User: The target is a transcriptional repressor from an unclassified Actinomycetota bacterium, possibly just one domain of it: MSDNSRDALVVDAFERLGVPLTRQRRRVWEYFSTCARASTIAEAAAAVGSDGVGQATVYRTVALLNEMGLLVRVQTSHPEACYTAIGVGHTHPLVCHRCRKVVQFDGEGDLSVLERHLEATTGFSVYGHHLEVYGVCPACVAQAGTSVAGEAGEP

The starting design is a 63-residue minibinder: MRRRFRLELPGLEFELVVDDDDVVTVEADDNPTVRMYERENGIEIEIEFPGGRRIRLIFFRRN

Co-folded model of the target and the binder:
Amino acid sequence: MSDNSRDALVVDAFERLGVPLTRQRRRVWEYFSTCARASTIAEAAAAVGSDGVGQATVYRTVALLNEMGLLVRVQTSHPEACYTAIGVGHTHPLVCHRCRKVVQFDGEGDLSVLERHLEATTGFSVYGHHLEVYGVCPACVAQAGTSVAGEAGEP
Amino acid sequence: MRRRFRLELPGLEFELVVDDDDVVTVEADDNPTVRMYERENGIEIEIEFPGGRRIRLIFFRRN
């Protein structure tokens, strides 16, 4: 995945909505799009503060990016809401709910069949889907249970 | 009557089952908990497995 591809995502989204992609908003996007973990607004604010981006700007920018579908709110063990940037293409987040590590994985294909079935049975007109998978990463499994899975690479 | 849909995700395999009342359930070896919510932007299905793995499926409806 290319960093240029993620930049194109944000540029295109802001252009479609006619909303300015300011230096501060771009910096907030760059923080989330390069972070390996889902982050809270407070964590993002702490990270971008030295670049002249205030907390109010971070809060409003996260809300805007979430409304645009570029940031996804994910559930974790952290008491505050956590967000991760979407991947490029048809990818879905796999989230460790203990350490908040996020890995994007490619689509599964079979969900389109389920979409058609749900349309037929519920009467909804479905135009797309989003899939989020939550679990515990190998490192957290190893720490919690002294399991060999995280150290030996076994499942 | 009942329709079954198999999904294979990294490290997880299960079937979604839709019954005659359009209730969505999940069939897997470990009996996950399934919740379905109608949201403003579509249908959300939450599946929680014993071991802590969770799946959120969100099907978007056309505006």
């Amino acid at each position: 995945m290319s960093d240029n591809s993620r930049d194109a995502l944000v540029v295109d989204a802001f252009e479609r909505l006619g909303v300015p992609l300011t230096r501060q908003r771009r910096r907030v996007w760059e923080y989330f799009s390069t972070c390996a973990r889902a982050s809270t607004i407070a964590e993002a604010a702490a990270a971008v503060g030295s670049d002249g981006v205030g907390q109010a700007t971070v809060y409003r920018t996260v809300a805007l990016l979430n409304e645009m579908g570029l940031l996804v709110r994910v559930q974790t063990s952290h008491p505050e809401a956590c967000y991760t940037a979407i991947g490029v293409g048809h990818t879905h987040p796999l989230v460790c709910h203990r350490c908040r590590k996020v890995v994007q994985f490619d689509g599964e294909g079979d969900l389109s069949v389920l979409e058609r079935h749900l349309e037929a049975t519920t009467g909804f007109s479905v135009y797309g889907h989003h899939l989020e998978v939550y679990g515990v990463c190998p490192a957290c499994v190893a720490q919690a249970g002294t399991s060999v899975a995280g150290e030996a690479g076994e499942p | 009557m009942r329709r079954r849909f198999r999904l294979e995700l990294p490290g997880l395999e299960f079937e979604l089952v839709v019954d005659d009342d359009d209730v969505v359930t999940v069939e897997a070896d470990d009996n996950p908990t399934v919740r379905m919510y109608e949201r403003e932007n579509g249908i959300e299905i939450e599946i929680e497995f014993p071991g802590g793995r969770r799946i959120r499926l969100i099907f978007f409806r056309r505006n």

What is the site like?

Reply: It includes a target strand running from Tyr127 to Gly135, with nonpolar Leu131 and Val133 and acidic Glu132. Nearby are helical residues such as Leu111, Leu114, His117 and Leu118, and a loop carrying Glu108 and Asp110. All structures and binding effects here are computed by a model, not measured.

User: The first step is Ile55→Arg, in the binder's sixth strand. The starting design has no reliable placement on the target, so Ile55's partners are unknown. Does this improve predicted recognition?

Reply: No, predicted recognition worsens, and the start remains the working design. The mutant cannot be placed either, though a charge may be unwelcome at this position.

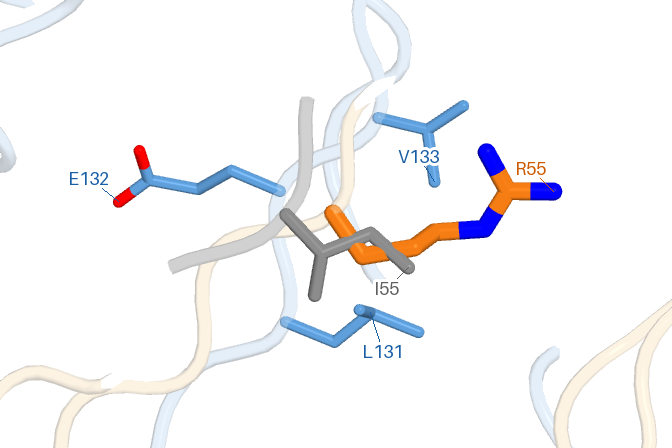
Ile55→Arg by target Leu131, Glu132 and Val133, with the old side chain gray, the new one orange and target residues blue. Each close-up shows one of several predicted models, with close polar atoms joined by dashes; only those that persist from model to model count as bonds in the text.

User: How would you describe the impact of Arg61→Phe, at a loop position with no established contacts?

Reply: Negligible, according to the prediction. Trading the charge for an aromatic ring leaves the binder's position unresolved, and the mutation is dropped.

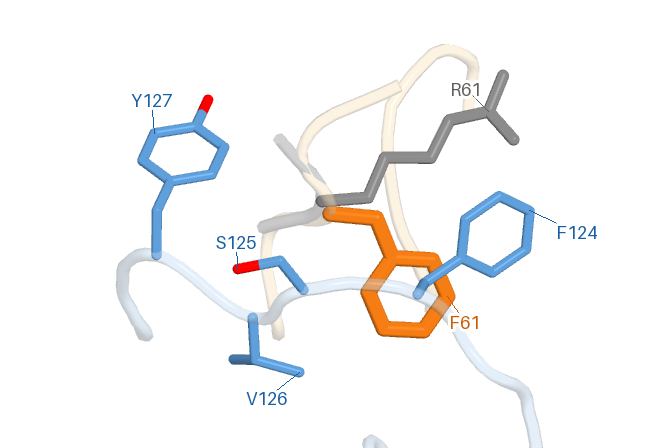
Arg61→Phe with target Phe124, Ser125, Val126 and Tyr127.

User: With Arg3→Gln in the first strand, where contacts are also unknown, does the binder become less sticky?

Reply: No, it is predicted to be about equally sticky. Neutral glutamine brings no defined interface, so Arg3 stays.

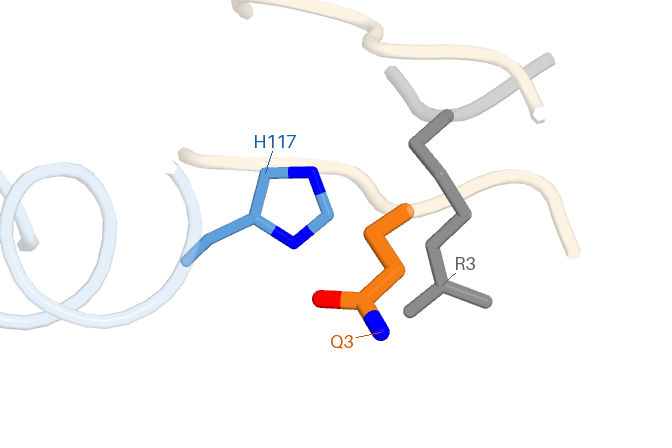
Arg3→Gln with target His117.

User: Report the expected outcome of Leu7→Phe/Arg61→Tyr, in the first strand and terminal loop. Neither old residue has known partners.

Reply: Likely comparable to the working design, which is retained. Two added rings do not settle how the chains meet.

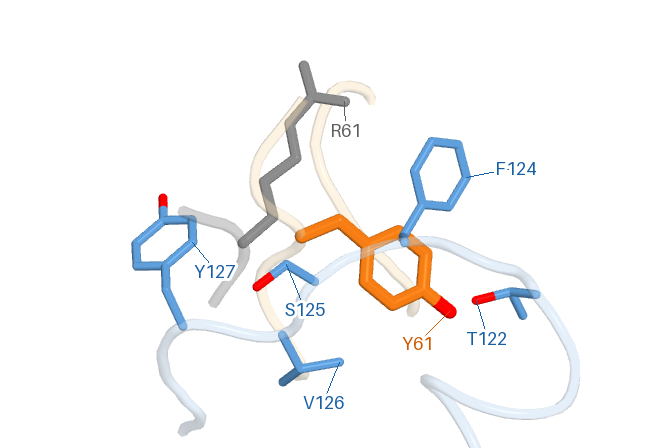
Arg61→Tyr with target Thr122 and Phe124 through Tyr127.

User: Would Phe5→Tyr/Arg54→Ile, at two strand positions without assigned contacts, make the binder hold on more firmly?

Reply: No, the modelled hold is about as firm as before. Adding a hydroxyl and removing a charge leaves the docking uncertain, and neither is kept.

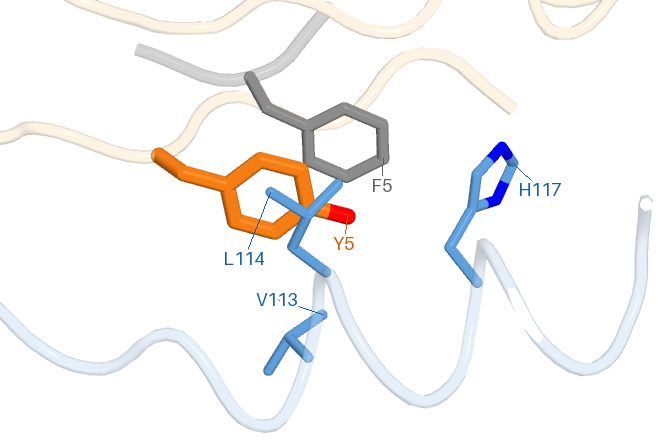
Phe5→Tyr with target Val113, Leu114 and His117.

User: Arg53→Val/Arg62→Leu replaces a strand arginine and a loop arginine, partners again unknown. Does recognition improve?

Reply: No, predicted recognition is essentially unaffected. The nonpolar replacements yield no dependable binding geometry, so both arginines remain.

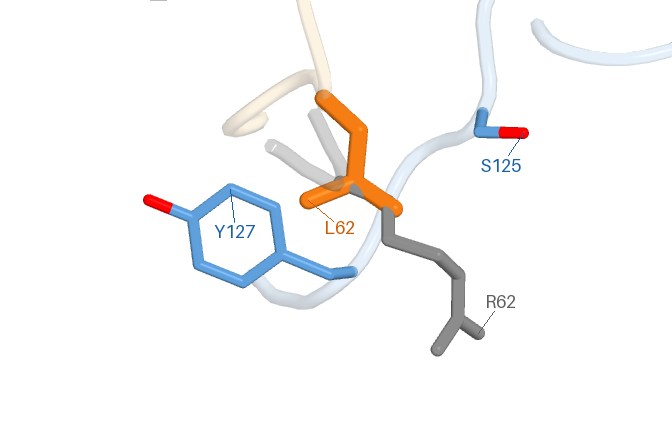
Arg62→Leu with target Ser125 and Tyr127.

User: What is the impact of Arg3→Leu/Arg61→Ala, where the arginines still have no identifiable contacts?

Reply: Most likely negligible in the model, and the pair is set aside. Placement stays unclear. Every replacement so far at these two positions has made little difference, suggesting that neither charge is what limits this design.

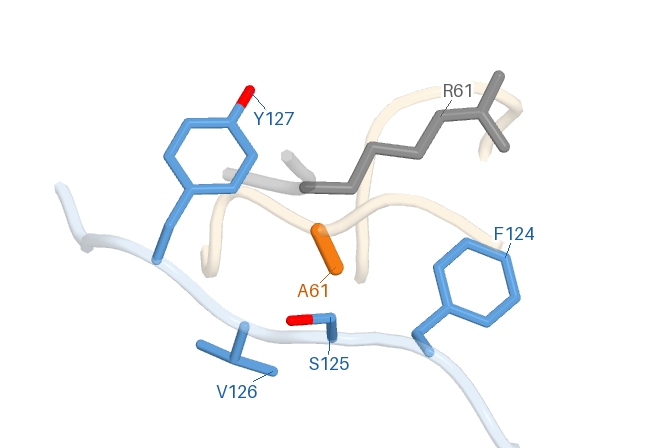
Arg61→Ala with target Phe124 through Tyr127.

User: Does Phe59→Arg, replacing a sixth-strand ring with undetermined partners, make the binder less sticky?

Reply: Yes, it is predicted to be less sticky, so Phe59 stays. There are no trustworthy contacts to explain this. Still, positions 55 and 59 should lie on the same face of the strand, and arginine fares poorly at both, so that face may need to be nonpolar.

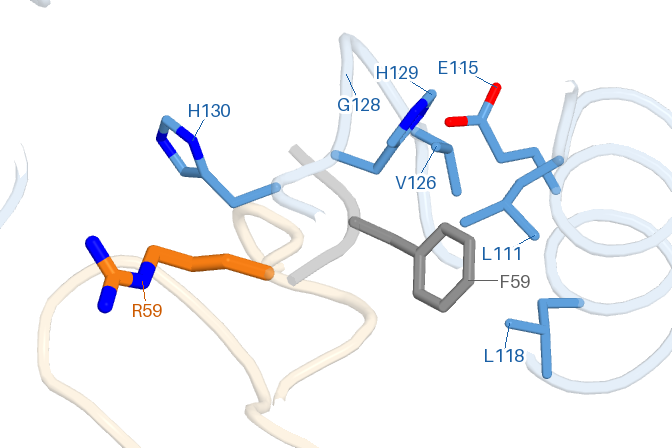
Phe59→Arg with target residues including Leu111, Glu115, Leu118 and Val126.

User: Report the expected outcome of Asp20→Gly/Ile58→Thr, in a loop and the sixth strand. Neither old residue has a defined contact.

Reply: Likely improved, and this becomes the working design. The binder now takes a definite position. Its Thr58 makes a backbone-to-backbone hydrogen bond with target His130, as paired strands do, while its Gly20 grazes target His117 and Thr121. Threonine suits a strand and is more polar than isoleucine, and glycine may let the loop approach the helix. Either or both could account for the gain.

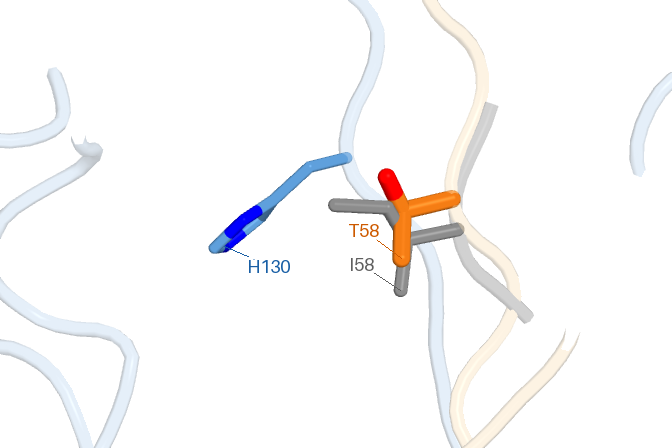
Ile58→Thr with target His130.

User: Binder Leu7 now rests against target Gly109 and Leu111, and Thr58 has that backbone bond. Would Leu7→Asp/Thr58→His hold more firmly?

Reply: No, less firmly in the prediction, so both are rejected. The defined placement is lost. Aspartate may be costly beside a leucine and an acidic loop, and histidine may support the strand less well, but this step cannot separate them.

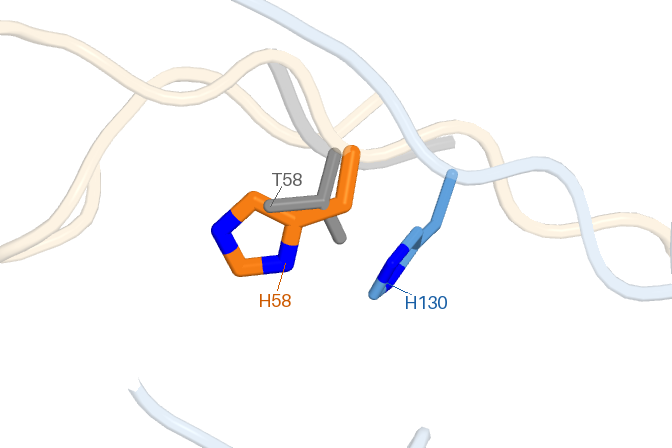
Thr58→His with target His130.

User: Does Leu7→Asn alone, at that same contact with target Gly109 and Leu111, improve recognition?

Reply: No, computed recognition worsens, and the docking again becomes uncertain. Even an uncharged polar residue of similar size does poorly, which suggests that this spot needs hydrophobic packing. Leu7 is retained.

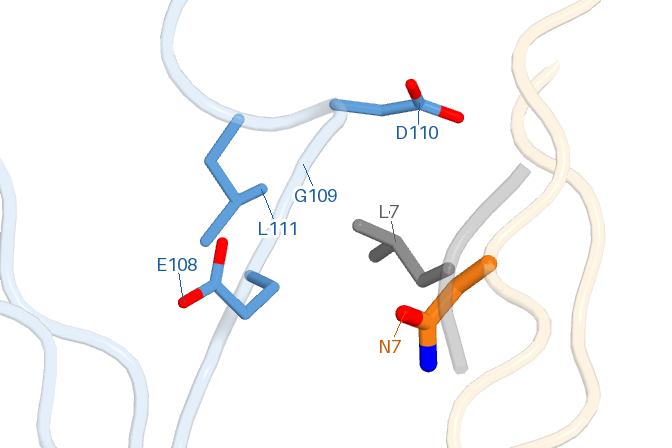
Leu7→Asn with target Glu108, Gly109, Asp110 and Leu111.

User: Binder Arg53 lies against target Val133, and binder Leu57 against target Leu131. How would you describe the impact of Arg53→Met/Leu57→Asn?

Reply: Negative, by the prediction, and the pair is discarded. The binder no longer settles in one place. Putting an amide against target Leu131 is a plausible cause, although the methionine could contribute.

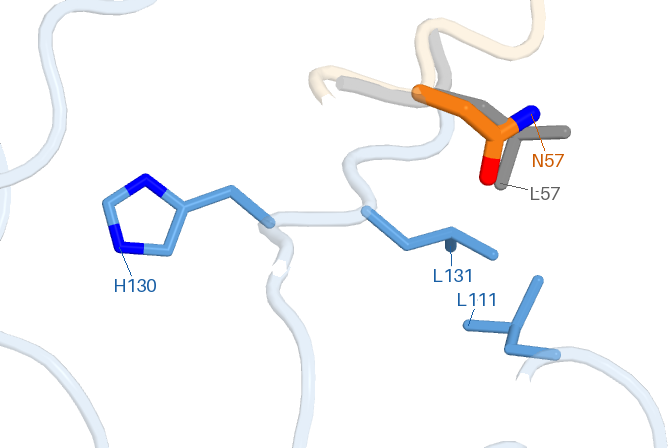
Leu57→Asn with target Leu111, His130 and Leu131.

User: Binder Arg54 hydrogen-bonds to target Gln75, and meets target Tyr134 through both packing and a backbone bond. Is the binder less sticky with Arg54→Met?

Reply: No, it is modelled as about equally sticky, and the working design keeps arginine. Methionine loses the bond to Gln75 but preserves both interactions with Tyr134. The backbone pairing and a long side chain to lean on the ring may matter more than that polar bond.

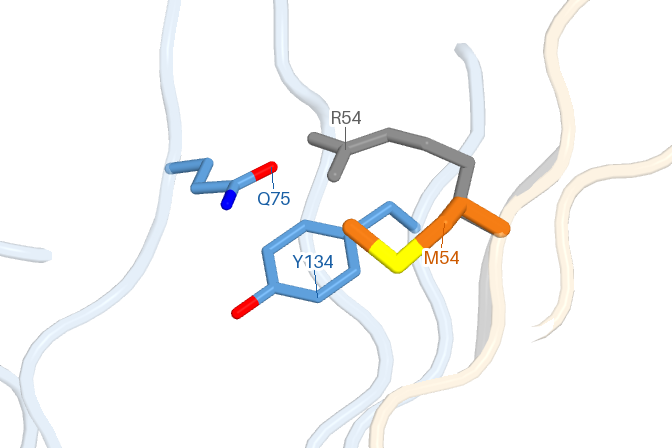
Arg54→Met with target Gln75 and Tyr134.

User: Binder Ile55 sits against target Leu131 and Val133. Report the expected outcome of Ile55→Val.

Reply: Likely improved, and valine is carried forward. It keeps the contact with target Leu131, but neither it nor binder Arg53 now packs against target Val133. The contacts do not explain the gain. Perhaps a smaller branched side chain lets the strands fit more comfortably while staying nonpolar, unlike the arginine tried earlier.

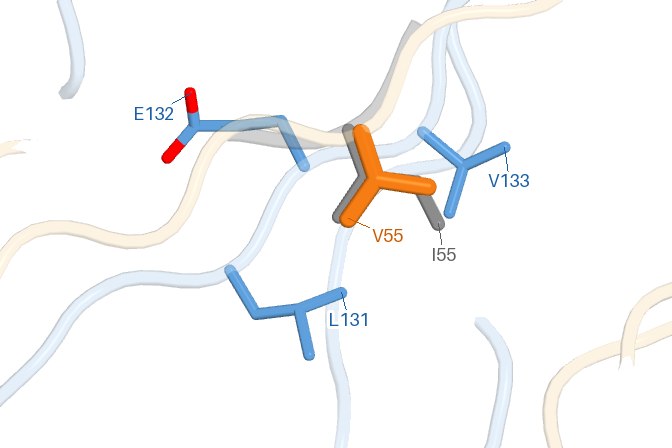
Ile55→Val with target Leu131, Glu132 and Val133.

User: Binder Leu7 now touches target Leu111, while the binder's terminal Asn63 has no lasting partner. Would Leu7→Phe/Asn63→Gln hold more firmly?

Reply: Yes, a firmer hold is predicted, and both join the working design. Phe7 lies against target Asp110 as well as Leu111, while Gln63 finds no consistent contact. That points toward the broader ring, without isolating it. Phe7 brought no gain earlier alongside Arg61→Tyr, so any benefit may depend on the rest of the sequence.

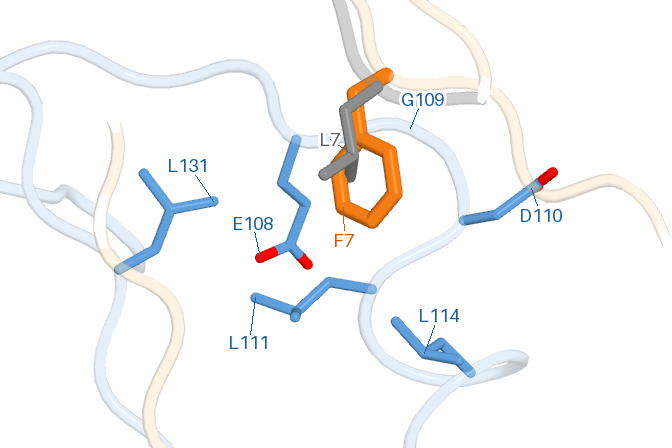
Leu7→Phe with target residues including Asp110, Leu111, Leu114 and Leu131.

User: Binder Asp21, in a loop, leans on target Thr122. Does Asp21→Gly improve recognition?

Reply: Yes, predicted recognition improves, and the mutation is kept. Gly21 only brushes target Leu118, Thr121 and Thr122, and binder Arg62 loses a backbone bond to target Ser125, so the contacts offer no clear explanation. Removing charge and bulk may help the loop sit beside the helix.

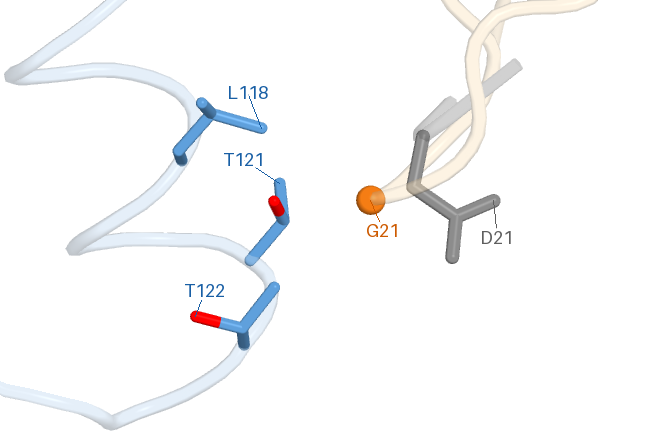
Asp21→Gly with target Leu118, Thr121 and Thr122.

User: Which design comes out best overall?

Reply: The one carrying Leu7→Phe/Asp20→Gly/Asp21→Gly/Ile55→Val/Ile58→Thr/Asn63→Gln. It is predicted to bind far better than the start, with a confidently modelled interface. Its sequence is: MRRRFRFELPGLEFELVVDGGDVVTVEADDNPTVRMYERENGIEIEIEFPGGRRVRLTFFRRQ

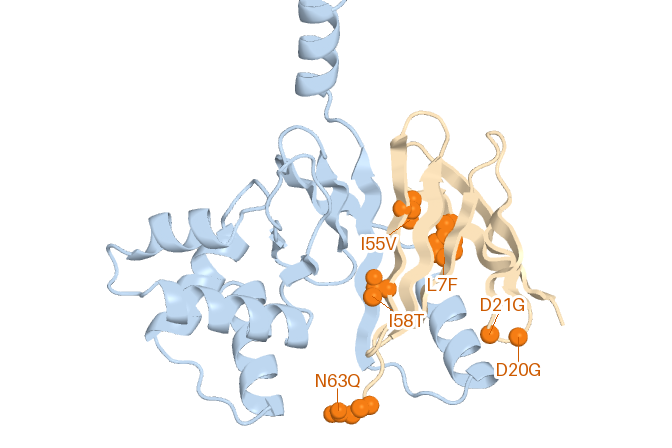
The whole final complex, with the target pale blue, the binder pale orange and side chains that differ from the start as orange spheres.

User: What does this target want from a binder?

Reply: The predictions favor a strand that pairs with the target's own. Binder Arg54, Arg56, Thr58 and Phe60 make backbone bonds along target Tyr134, Glu132, His130, Gly128 and Tyr127. Binder Arg56 adds a salt bridge to Glu132, while position 54 tolerates methionine.

Between those residues, they favor nonpolar side chains: a compact valine at 55, Leu57 against target Leu111 and Leu131, and Phe59 among target Leu111, Leu114, Leu118 and Val126. The binder's first strand extends this surface, with Phe5 on the target helix, Phe7 on target Asp110 and Leu111, and Leu9 on target Leu131 and Val133. Binder Arg6 bonds through its backbone to target Asp110. Positions 6, 9, 56 and 60 are never varied, so their roles rest on the modelled structure alone.

Beside the target helix, the favored design has glycine at binder positions 20 and 21, though only the change at 21 is tested alone. The predictions argue against aspartate at 21, arginine at 55 or 59, and small polar side chains at 7 and possibly 57.